# Mutating a minibinder against a VCBS repeat-containing protein

The target is a VCBS repeat-containing protein from a Flavobacteriales bacterium, possibly a single domain of it.

Target sequence: MDLDTESTSASIDQYLAEEFVDSLKVGRSRLNSVMLKQVRTTDSVYVQLVFRSKEKRAWVDRNNSTWLKDGISGLHAELADFNNDGYKDVTFISATAARGANEVRRLFIYDPLSDQLRFITNSMNYPNLRYNPKLKCIDGLRVYGGSATEFLRLQGDSLFMFATVDLGEGVVVTTYDADPKGQVIHQDATYEGGYIRFDNYSPLEVLEGDW

Starting 72-residue binder: MSEINRRARARARRIAAELKERIGSESYTIRIGPPPITRDGEQYILIEVTVVSDDGDEVEETVEIPLAELER

Folding the sequences together gives this model.
Amino acid sequence: MDLDTESTSASIDQYLAEEFVDSLKVGRSRLNSVMLKQVRTTDSVYVQLVFRSKEKRAWVDRNNSTWLKDGISGLHAELADFNNDGYKDVTFISATAARGANEVRRLFIYDPLSDQLRFITNSMNYPNLRYNPKLKCIDGLRVYGGSATEFLRLQGDSLFMFATVDLGEGVVVTTYDADPKGQVIHQDATYEGGYIRFDNYSPLEVLEGDW
Amino acid sequence: MSEINRRARARARRIAAELKERIGSESYTIRIGPPPITRDGEQYILIEVTVVSDDGDEVEETVEIPLAELER
């Protein structure tokens, strides 16, 4: 006699730890919704993502996907306009490294043409992603033995790093638009500091406040 | 285990509905704390519900539910 595996298996080996829901802000206001469920199993943690559209009188699934996640952090879901198109996009923490100093996120951009979320395939390559309102881009901070502020733009379903401010033994500012190997546009070996996040790479401006 | 989680989730969603009505938001976060706390020899699960208004104001409710209550 075989047991019913639908409910029983999920019930025994799975635990819903966190749920984030929005039906107001994401994508088309009041016409889209997103649900993120962080589910803990015996061996893993994953995030279930459901993105929906309101069509006539019913919600219709547009995206239904599952993503592995570490078990250390919560979702820390964020809704923001990362690509400056006036629609709110979705991100959540996928993993942490360096004892939490390098949080990596999965980033999903709302695409109004398809009415779907589009996964940015390399978002986890750039720790500590945020929207940079000064440059109207995305930036990140990589912590190692110093730090690097990485300035990014969206190109299709990927992030492109177009500038960095690397702070180690001094500061080095590099851009990549003209030369994919990088062009150093400023350096100062006397610049002192450890973990500094920059809000601008030319001129150098330090990001003030909590980041 | 699944019945406990399902009942805790149901309680959390009721709390979220009450908070959303009070502040008029459609966004909420529910967290269920996996290590239970112990008080007077009884275990409790901690549930946190956060609702955020469009203006960024947060209202948070925390509830401790006896495990025995969720096992019924």
């Amino acid at each position: 006699m075989d047991l019913d595996t639908e409910s029983t298996s999920a019930s025994i080996d799975q635990y819903l730890a966190e749920e984030f829901v929005d039906s107001l802000k994401v994508g088309r206001s009041r016409l889209n919704s997103v649900m993120l469920k962080q589910v803990r199993t015996t061996d893993s943690v994953y995030v279930q993502l459901v993105f929906r559209s309101k069509e006539k009188r019913a919600w219709v699934d547009r995206n239904n996907s599952t993503w592995l996640k570490d078990g250390i952090s919560g979702l820390h879901a964020e809704l923001a306009d990362f690509n400056n198109d006036g629609y709110k996009d979705v991100t959540f923490i996928s993993a942490t490294a360096a004892r939490g100093a390098n949080e990596v996120r999965r980033l999903f951009i709302y695409d109004p043409l398809s009415d779907q979320l589009r996964f940015i395939t390399n978002s986890m390559n750039y720790p500590n992603l945020r929207y940079n309102p000064k440059l109207k881009c995305i930036d990140g901070l990589r912590v190692y033995g110093g730090s690097a502020t990485e300035f990014l733009r969206l190109q299709g379903d990927s992030l492109f790093m177009f500038a960095t401010v690397d702070l180690g033994e001094g500061v080095v500012v590099t851009t990549y638009d003209a030369d994919p190997k990088g062009q150093v546009i400023h350096q100062d070996a006397t610049y002192e500091g450890g973990y500094i996040r920059f809000d601008n790479y030319s001129p150098l401006e330090v990001l003030e406040g909590d980041w | 285990m699944s019945e406990i989680n399902r009942r805790a989730r149901a309680r959390a969603r009721r709390i979220a509905a009450e908070l959303k009505e009070r502040i008029g938001s459609e966004s909420y976060t529910i967290r269920i704390g996996p290590p239970p706390i112990t008080r007077d020899g009884e275990q409790y699960i901690l549930i946190e519900v956060t609702v955020v208004s469009d203006d960024g104001d947060e209202v948070e409710e925390t509830v401790e539910i006896p495990l025995a209550e969720l096992e019924r």

The site centres on target Tyr15 to Asp22, a strand that pairs with the binder's first strand, and the loop after it. All structures and outcomes here are model predictions, and experiments might show otherwise. Mutations are always in the binder, and the residues they contact belong to the target.

## 1. Asp54→Gln

Loop residue Asp54 only grazes target Leu24 and Lys25. Does this mutant lose affinity?

Result: No, predicted affinity is preserved. Gln54 packs against Leu24, but this peripheral contact apparently adds little. The starting design stays.

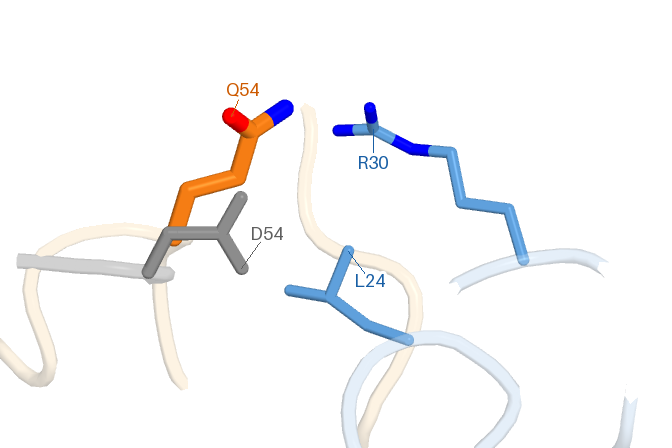
Asp54→Gln near target Leu24 and Arg30, overlaid with the old side chain gray, the new one orange and target residues blue. Dashes in these pictures mark polar contacts in a single prediction; the text follows the consensus of the predictions, so the two can differ.

## 2. Glu26→Met + Arg31→Leu

Loop residue Glu26 hydrogen-bonds to target Ser23 and touches Leu24, while strand residue Arg31 forms a salt bridge with Glu18. Would this mutant be preferred over the best design so far?

Result: No, the starting design is predicted to bind better. Met26 still contacts both loop residues. Leu31 touches Glu18 but cannot pair with its charge, a possible cause of the loss.

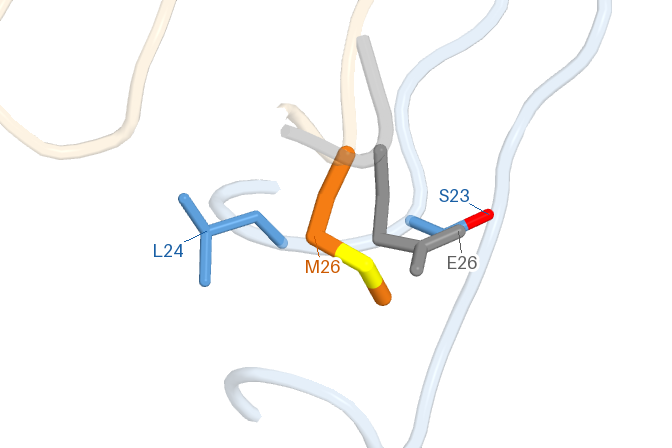
Glu26→Met, overlaid beside target Ser23 and Leu24.

## 3. Arg9→His + Pro34→Ala

Helix residue Arg9 rests on target Leu16, and loop residue Pro34 on Tyr15. Does this mutant gain or lose affinity?

Result: It gains predicted affinity and becomes the best design so far. Both contacts survive, His9 hydrogen-bonds to the Leu16 backbone, and binder Gly33 gains a backbone hydrogen bond with Tyr15. Removing proline may let the strand pairing extend, though either mutation could be responsible.

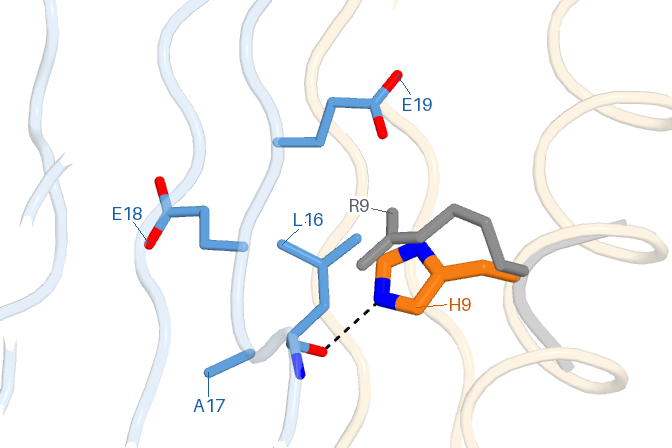
Arg9→His with target Leu16, Ala17, Glu18 and Glu19.

## 4. Asn5→Glu + Glu26→Pro + Arg31→Glu + Ile32→Arg

Helix residue Asn5 touches target Tyr15 and hydrogen-bonds to the Leu16 backbone. Glu26 and Ile32 pair with the backbones of Ser23 and Ala17, and Arg31 lies against Glu18. Is affinity lost?

Result: Yes, predicted affinity falls sharply, with no reliable binding pose. Proline lacks a backbone NH to donate, and Glu31 would face another acid, but the causes cannot be separated.

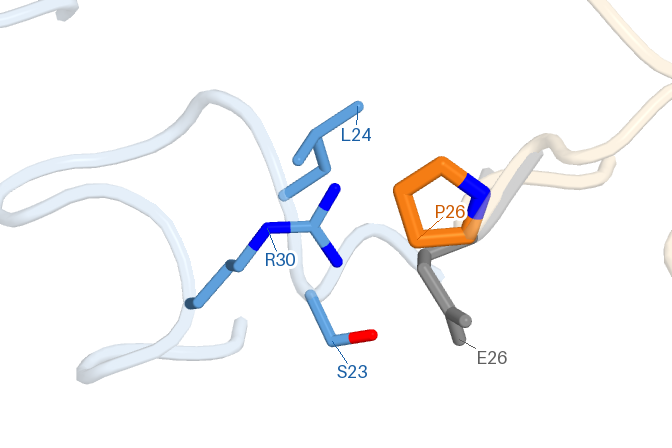
Glu26→Pro on the earlier pose, with target Ser23, Leu24 and Arg30.

## 5. Ser27→Arg

Ser27, in the first strand, sits against target Asp22. Would this mutant be preferred for engaging the target?

Result: No, the best design so far is predicted to bind better. Arg27 reaches Phe20 and forms a salt bridge with Asp22, but it approaches positively charged Lys25, and binder Glu26 loses a hydrogen bond to Ser23. These costs probably outweigh the new ion pair.

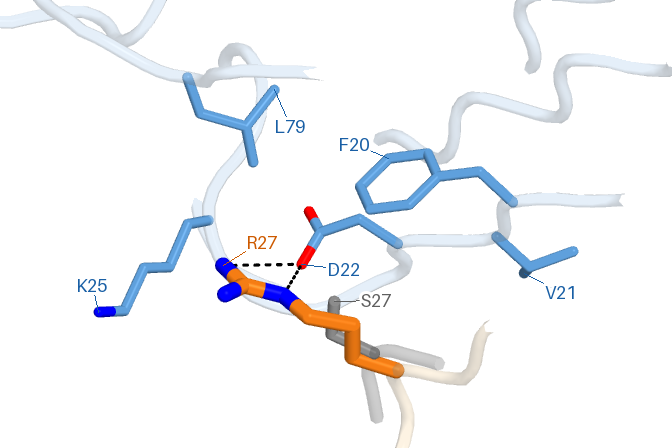
Ser27→Arg with target Phe20, Asp22 and Lys25.

## 6. Asn5→Ser + Arg13→Lys + Ile30→Thr + Arg31→Phe

Asn5 bonds to target Leu16, and Arg31 touches Glu18. Glu19 forms a salt bridge with helix residue Arg13 and a backbone bond with Ile30. Does affinity rise or fall?

Result: It falls steeply in the prediction, and the binder cannot be placed with confidence. Serine may be too short to reach Leu16, and phenylalanine offers Glu18 no charge, but neither is tested alone.

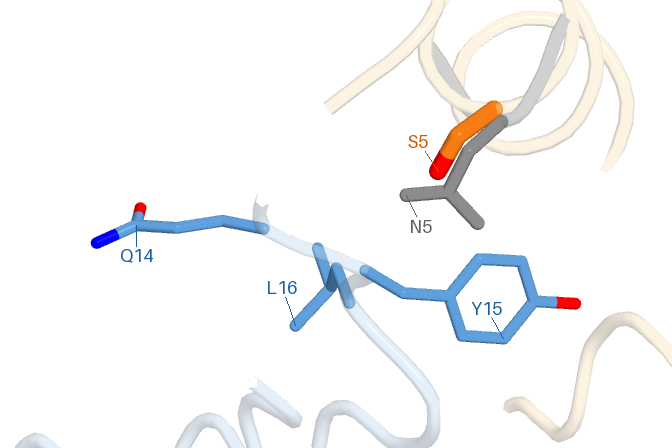
Asn5→Ser on the earlier pose, with target Gln14, Tyr15 and Leu16.

## 7. Glu26→Thr

Glu26 hydrogen-bonds to target Ser23, partly through its backbone, and touches Leu24. Does this mutant lose affinity?

Result: No, computed affinity is about the same, and Glu26 stays. Thr26 keeps the backbone pairing and hydrogen-bonds to the Leu24 backbone, suggesting that this position needs no negative charge.

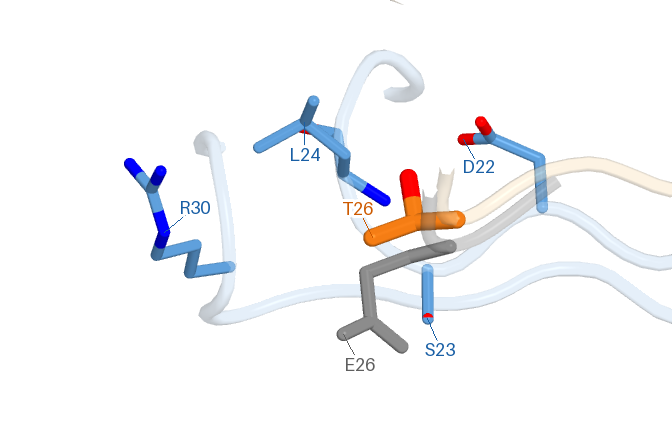
Glu26→Thr with target Ser23, Leu24 and Arg30.

## 8. Asn5→Asp + Arg13→Lys + Glu26→Asp + Ala34→Gly

Asn5 contacts target Tyr15 and Leu16, Arg13 pairs with Glu19, Glu26 meets Ser23 and Leu24, and Ala34 touches Tyr15. Would this mutant be preferred?

Result: No, the best design so far is predicted to bind far better. Lys13 keeps its salt bridge, and Asp26 gains one with target Arg30. However, Asp5 and binder His9 make no hydrogen bonds to Leu16, while Gly34 and binder Ile32 leave Tyr15. Loosening this end of the site probably costs more than the bridge repays.

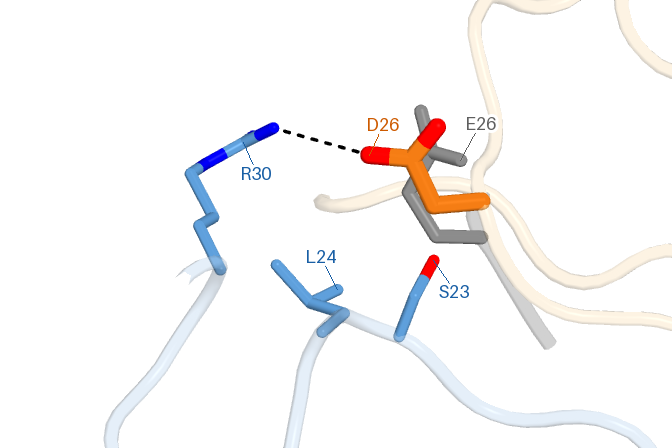
Glu26→Asp with target Ser23, Leu24 and Arg30.

## 9. Ile30→Gln + Ile32→Leu

These strand residues pair with the backbones of target Glu19 and Ala17, and Ile32 also touches Tyr15. Is affinity gained or lost?

Result: Predicted affinity is lost, and the binder shifts. Gln30 keeps its backbone bond but Leu32 does not, and binder Gly33 and Ala34 lose their Tyr15 contacts. Isoleucine's β-branched side chain favors strands, so replacing both may fray the pairing.

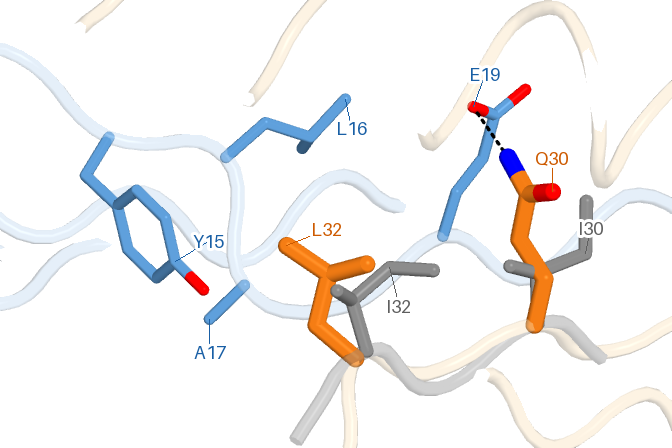
Ile30→Gln + Ile32→Leu with target Tyr15, Ala17 and Glu19.

## 10. Arg13→Tyr + Ser27→Glu + Thr29→Asp + Arg31→Tyr

Arg13 pairs with target Glu19, Ser27 touches Asp22, and Thr29 and Arg31 lie against Glu18. Does this mutant lose affinity?

Result: Yes, the predicted loss is large, and no dependable pose emerges. Removing two positive charges and adding two negative ones opposite an acidic strand probably creates repulsion.

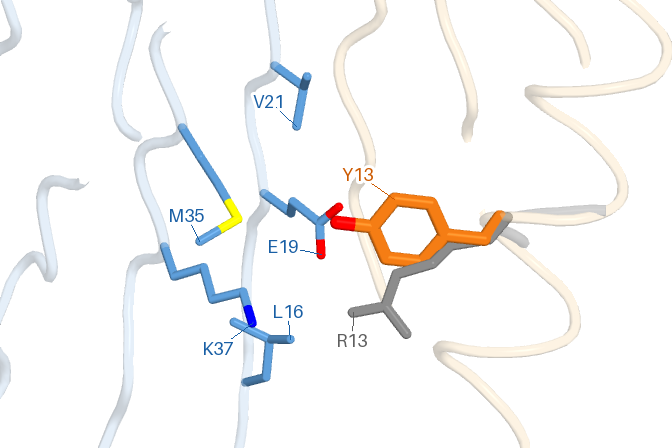
Arg13→Tyr on the earlier pose, with target Glu19, Val21 and Lys37.

## 11. Asn5→Ser + Arg31→Pro + Ala34→Asp + Val52→Phe

Asn5 and Ala34 touch target Tyr15, Arg31 touches Glu18, and Val52, in the third strand, brushes Lys25. Would this mutant be preferred?

Result: No, the best design so far is strongly favored, and the model finds no convincing pose for the mutant. Proline could distort the pairing strand, although the other mutations may contribute.

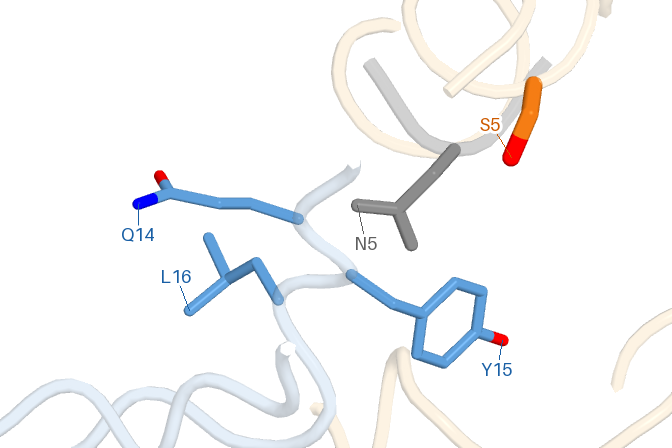
Asn5→Ser on the earlier pose, with target Gln14, Tyr15 and Leu16.

## 12. Ser2→Tyr + Asn5→Asp + Arg13→Leu + Glu26→Asp

Helix residue Ser2 skims target Gln14, Asn5 bonds to Leu16, Arg13 pairs with Glu19, and Glu26 bonds to Ser23. Does affinity rise or fall?

Result: Predicted affinity falls, and the binder moves. Tyr2 and Leu13 make no lasting contact, while Asp26 again pairs with target Arg30. Asp5 and binder His9 largely release Leu16, a likely cost: aspartate lacks asparagine's hydrogen-bond donor.

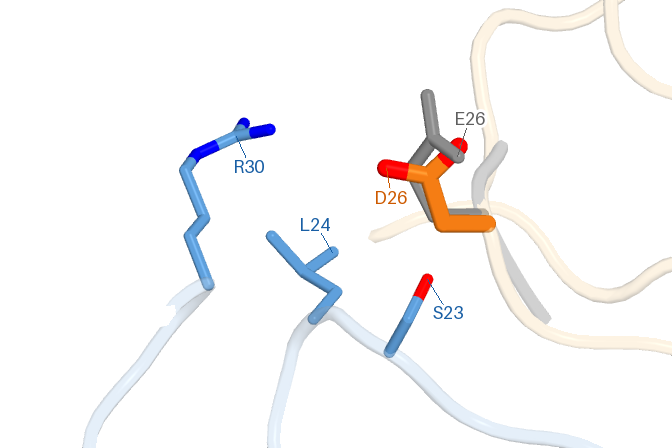
Glu26→Asp, overlaid beside target Ser23, Leu24 and Arg30.

## 13. Ser27→Gln

Ser27 rests against target Asp22. Does this mutant lose affinity?

Result: No, it gains predicted affinity and becomes the best design so far. Gln27 packs against Phe20 and Asp22 and hydrogen-bonds to the latter. It appears to offer arginine's useful reach without bringing a positive charge near Lys25.

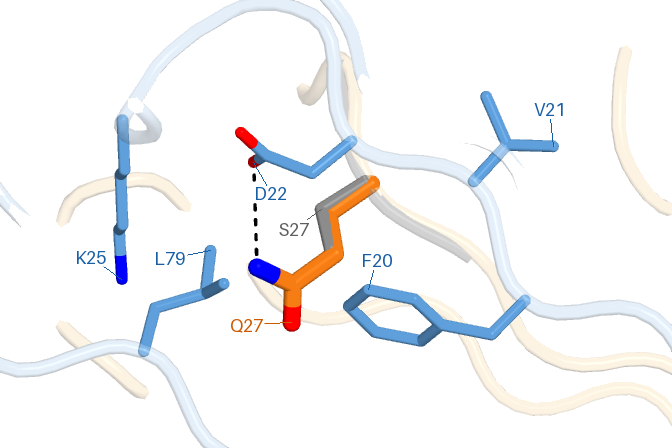
Ser27→Gln with target Phe20, Asp22 and Lys25.

## 14. Gln27→Trp + Arg31→Glu

Gln27 contacts target Phe20 and Asp22, and in this design Arg31 forms a salt bridge with Glu18. Would this mutant be preferred?

Result: No, the best design so far is predicted to bind much better, and the mutant's placement is uncertain. Tryptophan may be too bulky here, and Glu31 would turn attraction into repulsion.

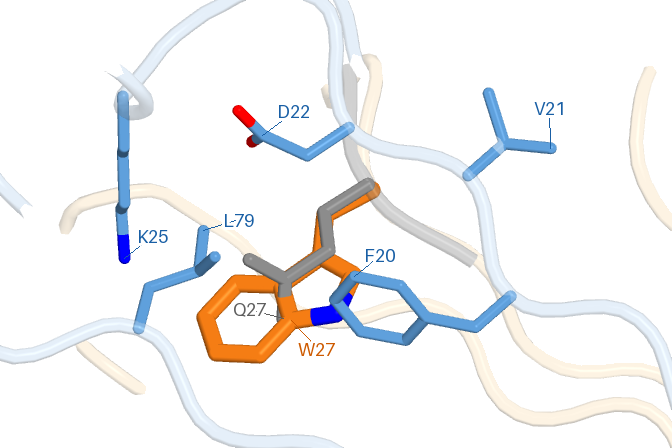
Gln27→Trp with target Phe20, Asp22 and Lys25.

## 15. Arg13→Leu + Leu46→Arg + Asp57→Glu + Arg72→Ala

Arg13 forms a salt bridge with target Glu19. Strand residues Leu46 and Asp57 and terminal Arg72 have no persistent target contacts. Is affinity gained or lost?

Result: Predicted affinity is gained, and all four mutations are kept. Leu13 only grazes Glu19, and the others remain out of contact. The contacts do not explain the gain, but the Arg13 bridge appears dispensable.

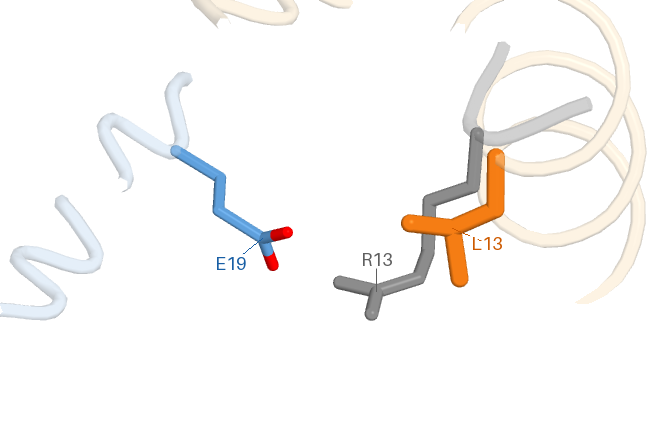
Arg13→Leu with target Glu19.

## What the target wants

The best design overall combines mutants 3, 13 and 15. Its modelled interface is confident, and it is predicted to bind far better than the start.

Final sequence: MSEINRRAHARALRIAAELKERIGSEQYTIRIGAPPITRDGEQYIRIEVTVVSDDGEEVEETVEIPLAELEA

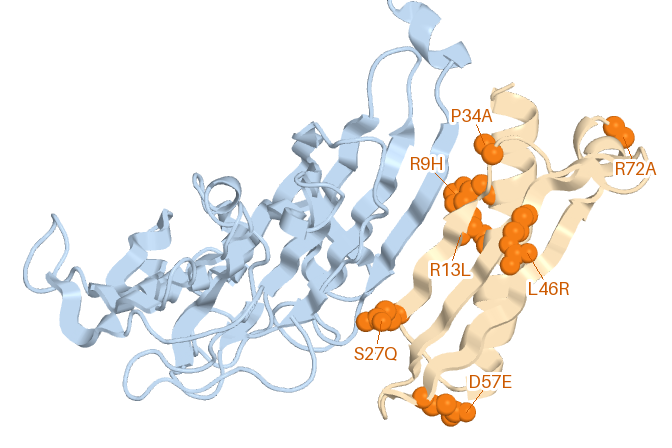
The final complex, with the target pale blue, the binder pale orange and side chains that differ from the start as orange spheres.

The predictions favor intact strand pairing, with binder Glu26, Tyr28, Ile30, Ile32 and Gly33 bonded along target Ser23, Val21, Glu19, Ala17 and Tyr15. The clearest side-chain preference is a long, neutral hydrogen-bond donor at binder position 27, facing target Phe20 and Asp22, while position 26 accepts glutamate or threonine.

Evidence from combined mutations also favors binder Arg31 opposite target Glu18 and strand-forming isoleucines at 30 and 32. Around target Tyr15 and Leu16, it supports Asn5 as a hydrogen-bond donor, with His9 and a small Ala34 providing packing.

The predictions argue against acids facing target Glu18 or Asp22, positive charge near target Lys25, and proline within the pairing strand. They also disfavor gaining a salt bridge at the expense of existing hydrogen bonds and packing.